The binder covers a mostly helical surface of its target, a Rap1a/Tai family immunity protein from the Pseudomonas syringae group. A long target helix runs through the site, with a lysine-rich loop at its end and another helix alongside. The 72-residue minibinder meets this surface with two helices and an N-terminal loop. Every structure and every effect on binding described here is computed, not measured.

Target sequence: MKSVLLLGMLTFWWAGYAIADGNALLKQCQSAQQLIDGNQISSTYDAGECIGTLQATVDTLEIARHTFSNDKNKPLAPLICWPSNKVIPKTQGLRIVIKYLEQHPQELHLNGSTLAVLALAGAFPCK

Starting binder: GELDVDLDELSEEELREVMLPYMEARIRKRAAEARLHADDPEDLRFIDRTSERMLSAMYAFIPVYLARRRNN

Modelled complex:
């Protein structure tokens, strides 16, 4: 009778199909930048995928920061220390991620979420 | 933070055992709360896709944290 509680473990070997690498993420985020700039947009679907990936990355980093920050873990627990303790505007985050991807072509084969984390955490280190 | 744990004293395996379940639970709780307010299938698919992206970012968090710890 224990049916549905064996939940999150069942599909982990299919995760690779859903995750864009850095090449795909860069293309997606270039479409998002076109949207913000008011230019002709190569793909509204790609723009949405980029924005969704960035939002999820920021939200996950915020969960980690709130969950694991304490006096014992400073400064190492949070990966990101936002200026003025406020999450940056999404347009700024977008520019940071695009710049990181453009500057690291040798990493573009890697997982897009990893690259987004590296880009944002690298831009706002805790020191 | 909600946990009173010294992350710098934990091995890589212990970090995964401590951090992943708590973060996964919070991500799933956020998704469950969002589902309570979702009425159509498109919103449900968006919530699920967002959760998958957050879980992917969560797995990326650990190696980045460990690299920072080694450089400190």
């Amino acid at each position: 009778m224990k049916s549905v509680l064996l939940l999150g473990m069942l599909t982990f070997w299919w995760a690779g199909y859903a995750i864009a690498d850095g090449n795909a993420l860069l293309k997606q985020c270039q479409s998002a930048q076109q949207l913000i700039d008011g230019n002709q947009i190569s793909s509204t679907y790609d723009a949405g995928e980029c924005i969704g990936t960035l939002q999820a990355t920021v939200d996950t980093l915020e969960i980690a920061r709130h969950t694991f920050s304490n006096d014992k873990n400073k400064p190492l627990a949070p990966l990101i220390c936002w200026p003025s303790n406020k999450v940056i505007p999404k347009t700024q985050g977008l520019r940071i991620v695009i710049k990181y991807l453009e500057q690291h072509p040798q990493e573009l084969h890697l997982n897009g979420s990893t690259l987004a984390v590296l880009a944002l955490a690298g831009a706002f280190p805790c020191k | 933070g909600e946990l009173d744990v010294d992350l710098d004293e934990l091995s890589e395996e212990e970090l995964r055992e401590v951090m992943l379940p708590y973060m996964e639970a919070r991500i799933r709780k956020r998704a469950a709360e969002a589902r309570l307010h979702a009425d159509d299938p498109e919103d449900l698919r968006f919530i699920d896709r967002t959760s998958e992206r957050m879980l992917s970012a969560m797995y990326a968090f650990i190696p980045v944290y460990l690299a920072r710890r080694r450089n400190n």

Edits always refer to the binder, and each candidate is built on the running best and compared with it.

The first candidate combines M54L and F61V in the second helix. Met54 lies against the target's Ala56 and Asp59, and Phe61 against its Leu61, Ala64 and Leu79. The pair is predicted to be harmful. Leu54 loses Asp59, Val61 trades Ala64 and Leu79 for Thr60 and Val117, and the binder's N-terminus loses backbone hydrogen bonds. Shorter reach may be the problem, though neither edit can be blamed individually.

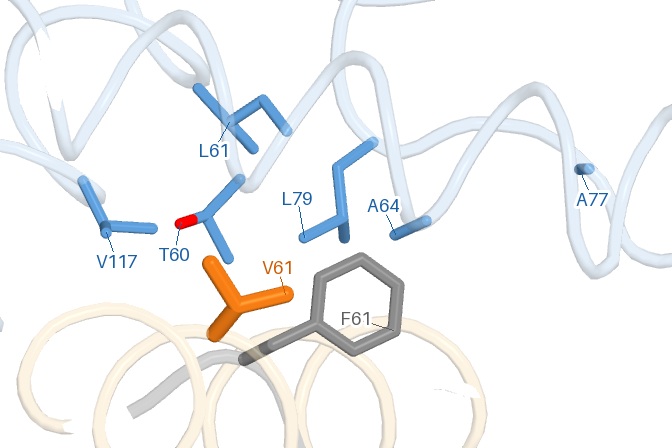
F61V beside target Leu61, Ala64 and Leu79, with the old side chain gray, the new one orange and target residues blue. Throughout, dashed lines are the polar contacts of just the one model drawn; only those that persist from model to model count as bonds in the text.

R68L replaces an arginine late in the second helix that rests on the target's Leu76 and Leu79 and hydrogen-bonds to the Leu79 backbone. The predicted effect is negative. Leucine only grazes Leu79 and Ala121, probably because it lacks arginine's length, and its side chain cannot donate the hydrogen bond.

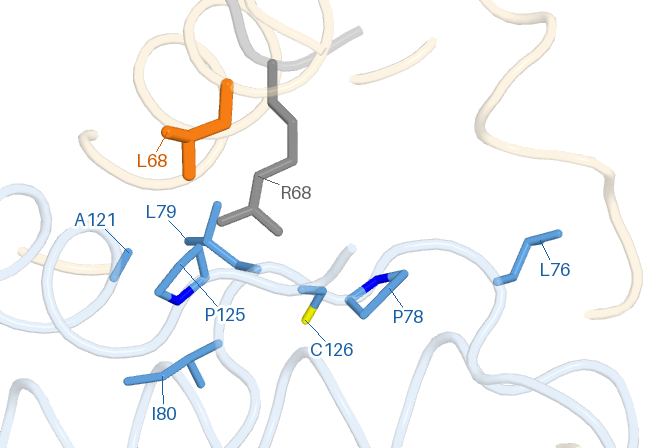
R68L with target Leu76, Leu79 and Ala121.

In the same helix, Arg49 forms a salt bridge with the target's Glu49. Changing it with R49L is predicted to be harmless, with no gain either, so the edit is not kept. Leucine hardly reaches the glutamate, suggesting that this bridge contributes little.

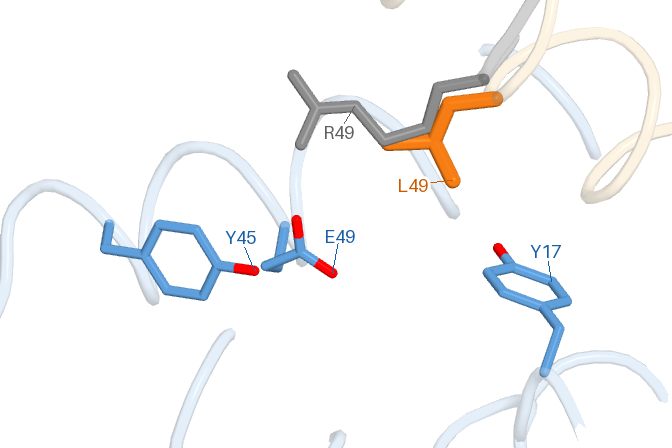
R49L with target Tyr17, Tyr45 and Glu49.

L7F alters the N-terminal loop, where Leu7 touches the target's Phe68 and makes a backbone hydrogen bond to Asn73. The edit is predicted to be helpful, and this candidate becomes the running best. Phe7 gives up that bond but spans both Phe68 and Leu76, while binder Tyr22 also settles against Phe68. The larger ring probably covers this hydrophobic patch better, outweighing contacts lost at the tip of the N-terminus.

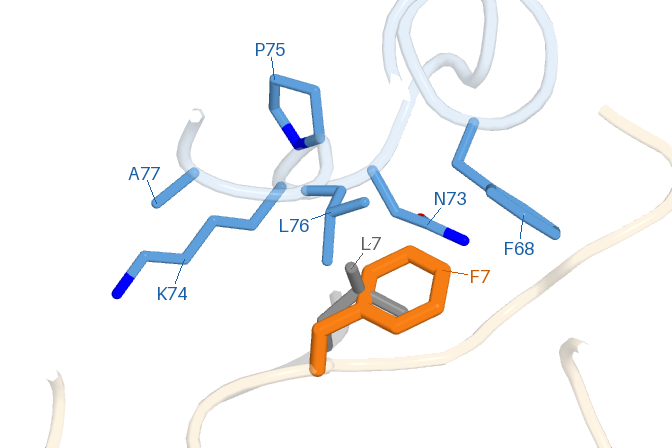
L7F with target Phe68, Pro75 and Leu76.

Next come T50D and S56A, both in the second helix. Thr50 just brushes the target's Ala56, while Ser56 touches its Ile19 and hydrogen-bonds to Ser113. The predicted effect is positive, and both edits are carried forward. Asp50 remains marginal, and the new alanine keeps the Ile19 contact without the hydrogen bond. Elsewhere, binder Asp6 gains a salt bridge to target Lys74, and binder Arg49 bonds to the backbone of target Ala18. Alanine may suit both the helix and its nonpolar neighbour, but the credit cannot be divided.

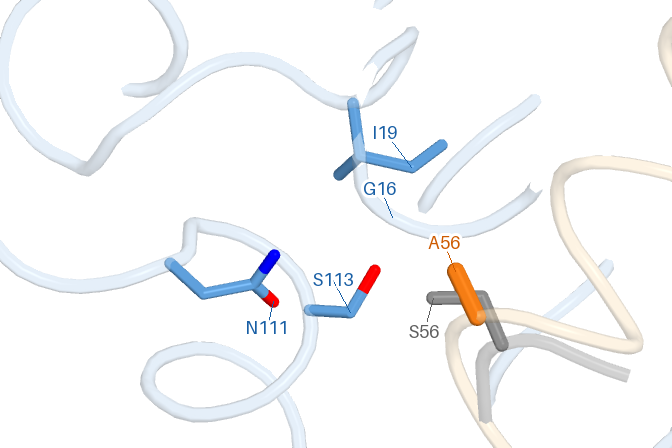
S56A with target Ile19 and Ser113.

D6W replaces the loop aspartate that now lies along the target's Lys74 and pairs with its charge. This is predicted to be harmful. Tryptophan finds no stable contact, so the likely cost is a salt bridge lost with nothing in return.

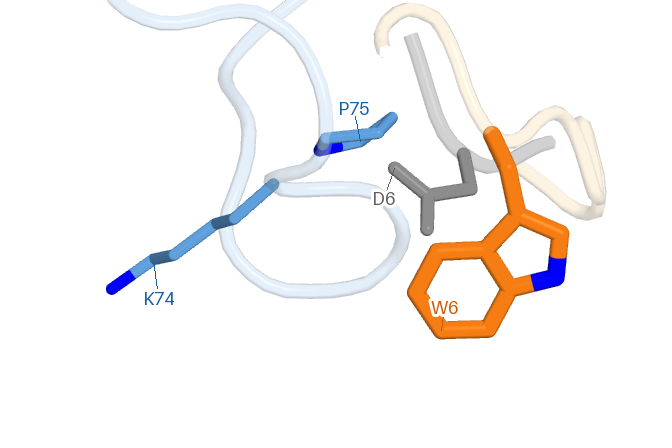
D6W with target Lys74 and Pro75.

Another candidate joins F7L to R26E. Phe7 contacts the target's Phe68, Pro75 and Leu76, and Arg26, in the first helix, lies across its Ile63 and Thr67. Together the edits have a negative predicted effect. Leu7 loses Pro75, Glu26 loses Thr67, and the binder's loop drops polar links to Asn73 and Lys74. This fits the earlier preference for phenylalanine, although the candidate does not isolate it.

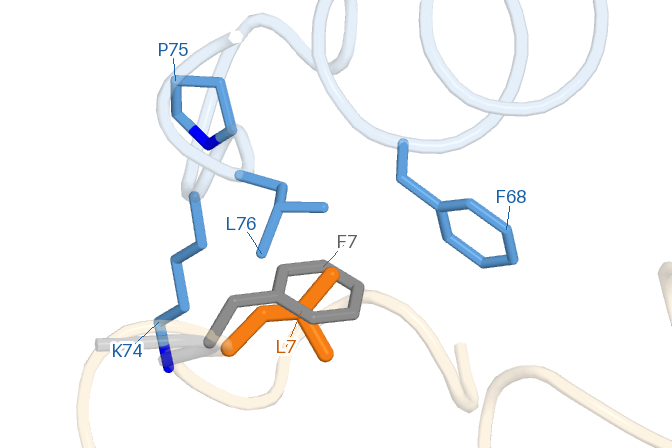
F7L with target Phe68, Pro75 and Leu76.

F61K puts lysine in place of the ring that sits among the target's Leu61, Leu76 and Leu79. It is predicted to be very harmful. The variant cannot be placed reliably on the target, so its contacts are unknown. Burying a charge among leucines is a plausible cause.

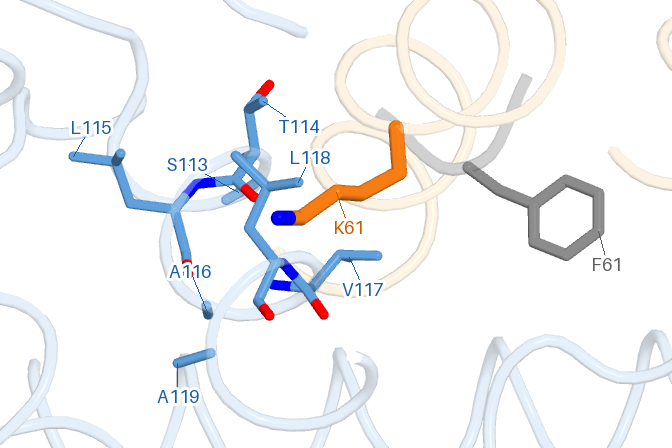
F61K laid onto the earlier design's pose, with target Thr114, Val117 and Leu118.

M54Q and A56P are tried together. Met54 lies over the target's Ala56, Asp59 and Thr60, and the binder's Ala56 touches target Ile19. The predicted effect is strongly negative. Gln54 packs only against target Ala56, though its backbone bond to Thr60 survives, and Pro56 leaves Ile19 and merely skims Ser113. Proline may distort the helix and glutamine may be too polar, so either could be responsible.

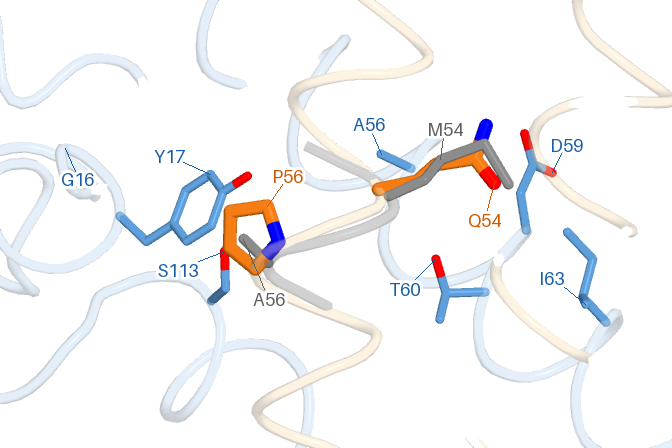
M54Q and A56P with target Ala56, Asp59, Thr60 and Ser113.

D6I returns to the aspartate paired with the target's Lys74. The edit is predicted to be severely harmful. Isoleucine still touches the lysine but cannot pair with its charge, and binder Asp4 loses a hydrogen bond to target Asn73. Both hydrophobic replacements point to the value of an acid here, though the contacts do not explain why isoleucine costs so much.

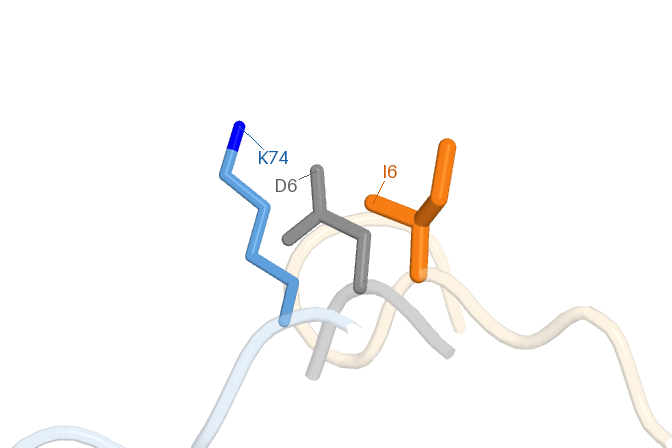
D6I with target Lys74.

Pro63, in the second helix, has no lasting contact with the target. Replacing it through P63F is predicted to be helpful, giving a new running best. Phe63 rests on the target's Thr114, binder Phe61 reaches target Ala64, and binder Tyr65 bonds to the backbone of target Ala77. The salt bridge to Lys74 passes from Asp6 to Asp8. The gain could come from the added packing, from removing a proline within a helix, or from both.

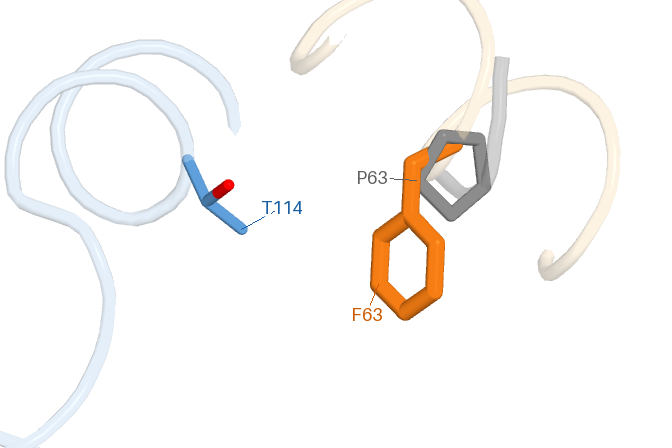
P63F with target Thr114.

In the first helix, P21K accompanies R26E. Pro21 makes no regular target contact, whereas Arg26 lies on the target's Ile63 and Thr67 and hydrogen-bonds to the latter. The predicted effect is neutral, and neither edit is kept. Lys21 stays off the interface, and Glu26 retains only Ile63. Arginine's hold on Thr67 thus seems dispensable, unless removing the proline masks a loss.

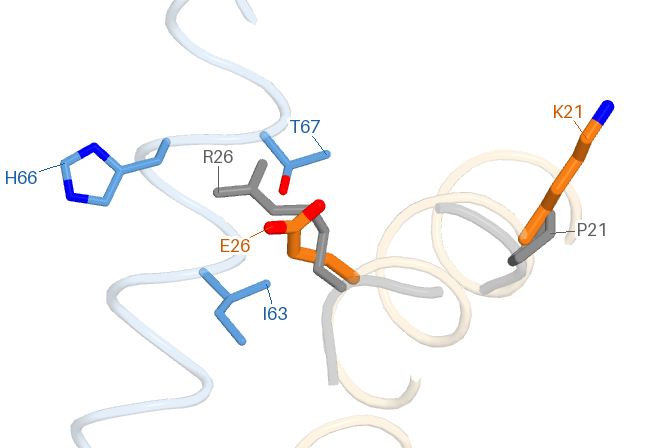
R26E and P21K, with target Ile63, His66 and Thr67.

R53E reverses the charge of a second-helix arginine that bridges to the target's Glu49 and lies over its Gly52 and Ala56. The predicted effect is negative, and large. Glu53 hydrogen-bonds to the backbone of target Thr53, but loses the packing and sits close to Glu49. Repulsion between the acids probably compounds the lost contacts.

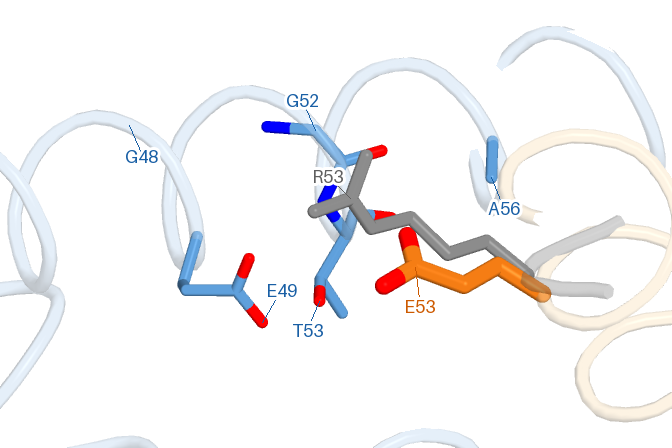
R53E with target Glu49, Gly52, Thr53 and Ala56.

Y65W enlarges a second-helix ring that contacts the target's Leu76, Ala77 and Leu79 and bonds to the Ala77 backbone. It is predicted to be harmful. Tryptophan keeps both leucines and the hydrogen bond but no longer packs against Ala77, and binder Asp8 loses its bridge to Lys74. The bulkier ring may fit the target's loop less well.

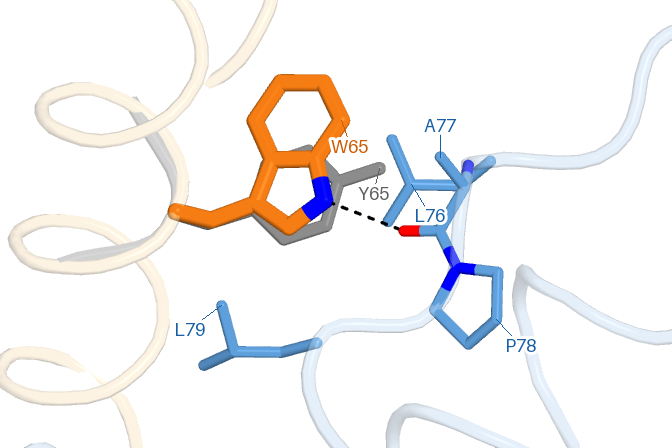
Y65W with target Leu76, Ala77 and Leu79.

With D50K, lysine replaces an aspartate that only grazes the target's Ala56. The edit is predicted to be harmless but no improvement, and Asp50 stays. Lys50 gains a salt bridge to target Asp59, while binder Arg53 slips off target Ala56. These changes may cancel, or the new bridge may simply be worth little.

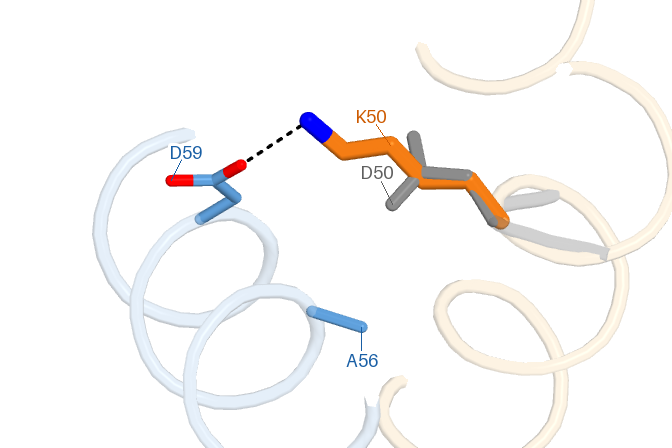
D50K with target Ala56 and Asp59.

M54Q is then tried alone, replacing a methionine that now spans the target's Ala56, Asp59, Thr60 and Ile63. It is predicted to be highly harmful even without the proline edit. Glutamine hydrogen-bonds to Thr60 and the Ala56 backbone but stops packing against Asp59, Thr60 and Ile63. Binder Arg26, Arg30 and Arg53 each lose a contact too. The site appears to favor a long nonpolar side chain, consistent with the earlier leucine candidate.

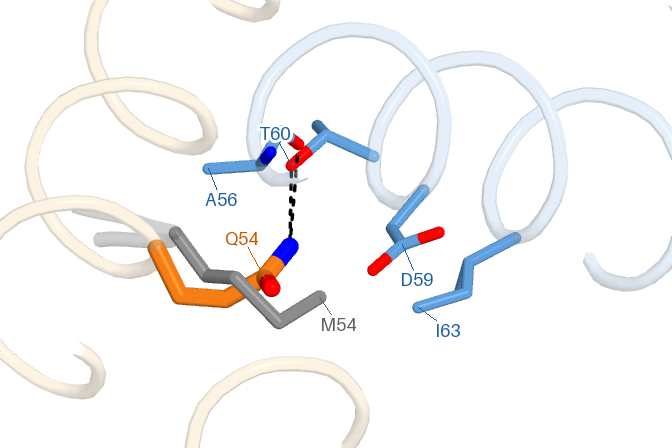
M54Q with target Ala56, Asp59, Thr60 and Ile63.

A60Y changes a small second-helix residue that sits against the target's Ser113 and Thr114. The predicted effect is sharply negative. Tyrosine touches Asn111 and Thr114, while binder Phe7, Ala57 and Tyr65 lose contacts with target Pro75, Thr57 and Ala77, respectively. Such scattered losses suggest that the ring is too large and shifts the binder.

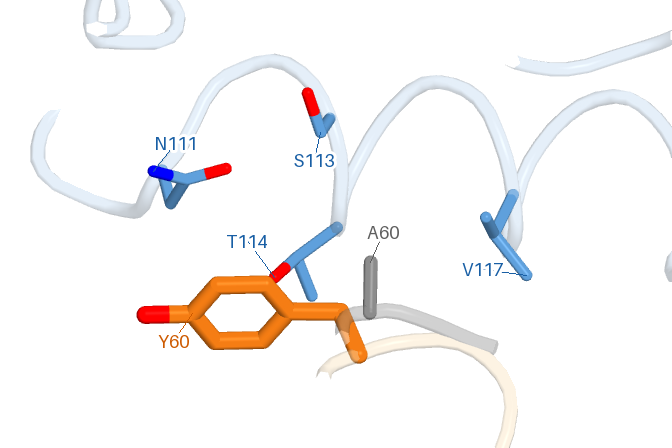
A60Y with target Asn111, Ser113 and Thr114.

The best design overall carries L7F, T50D, S56A and P63F. It is predicted to bind far better than the starting design, and its interface is modelled with confidence.

Final binder: GELDVDFDELSEEELREVMLPYMEARIRKRAAEARLHADDPEDLRFIDRDSERMLAAMYAFIFVYLARRRNN

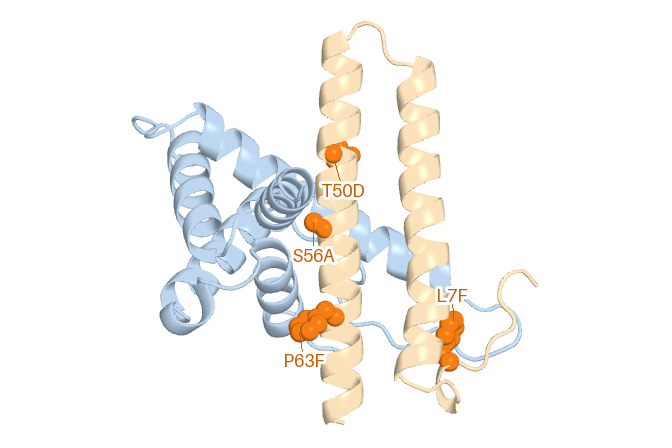
The whole final complex, with the target pale blue, the binder pale orange and side chains that differ from the start as orange spheres.

The predictions favor a binder whose second helix presents a closely fitted, largely nonpolar face. They favor methionine at binder position 54 over the target's Ala56 to Ile63, a small residue at 60 against Ser113 and Thr114, and phenylalanine at 61 near Leu61, Ala64 and Leu79. Tyrosine at 65 and arginine at 68 suit the target's loop by combining packing with bonds to its backbone. Phenylalanine is preferred at 7, on target Phe68 and Leu76, and at 63, on Thr114. Alanine at 56 is supported only jointly with Asp50.

Among charges, the predictions favor arginine at binder position 53 facing target Glu49, and an acid in the N-terminal loop, at 6 or 8, facing Lys74. Positions 49 and 50 look tolerant, as may 21 and 26. The changes to avoid are glutamine at 54, bulk at 60, lysine at 61, an acid at 53, hydrophobic residues at 6, tryptophan at 65, leucine at 68 and, probably, proline within the second helix.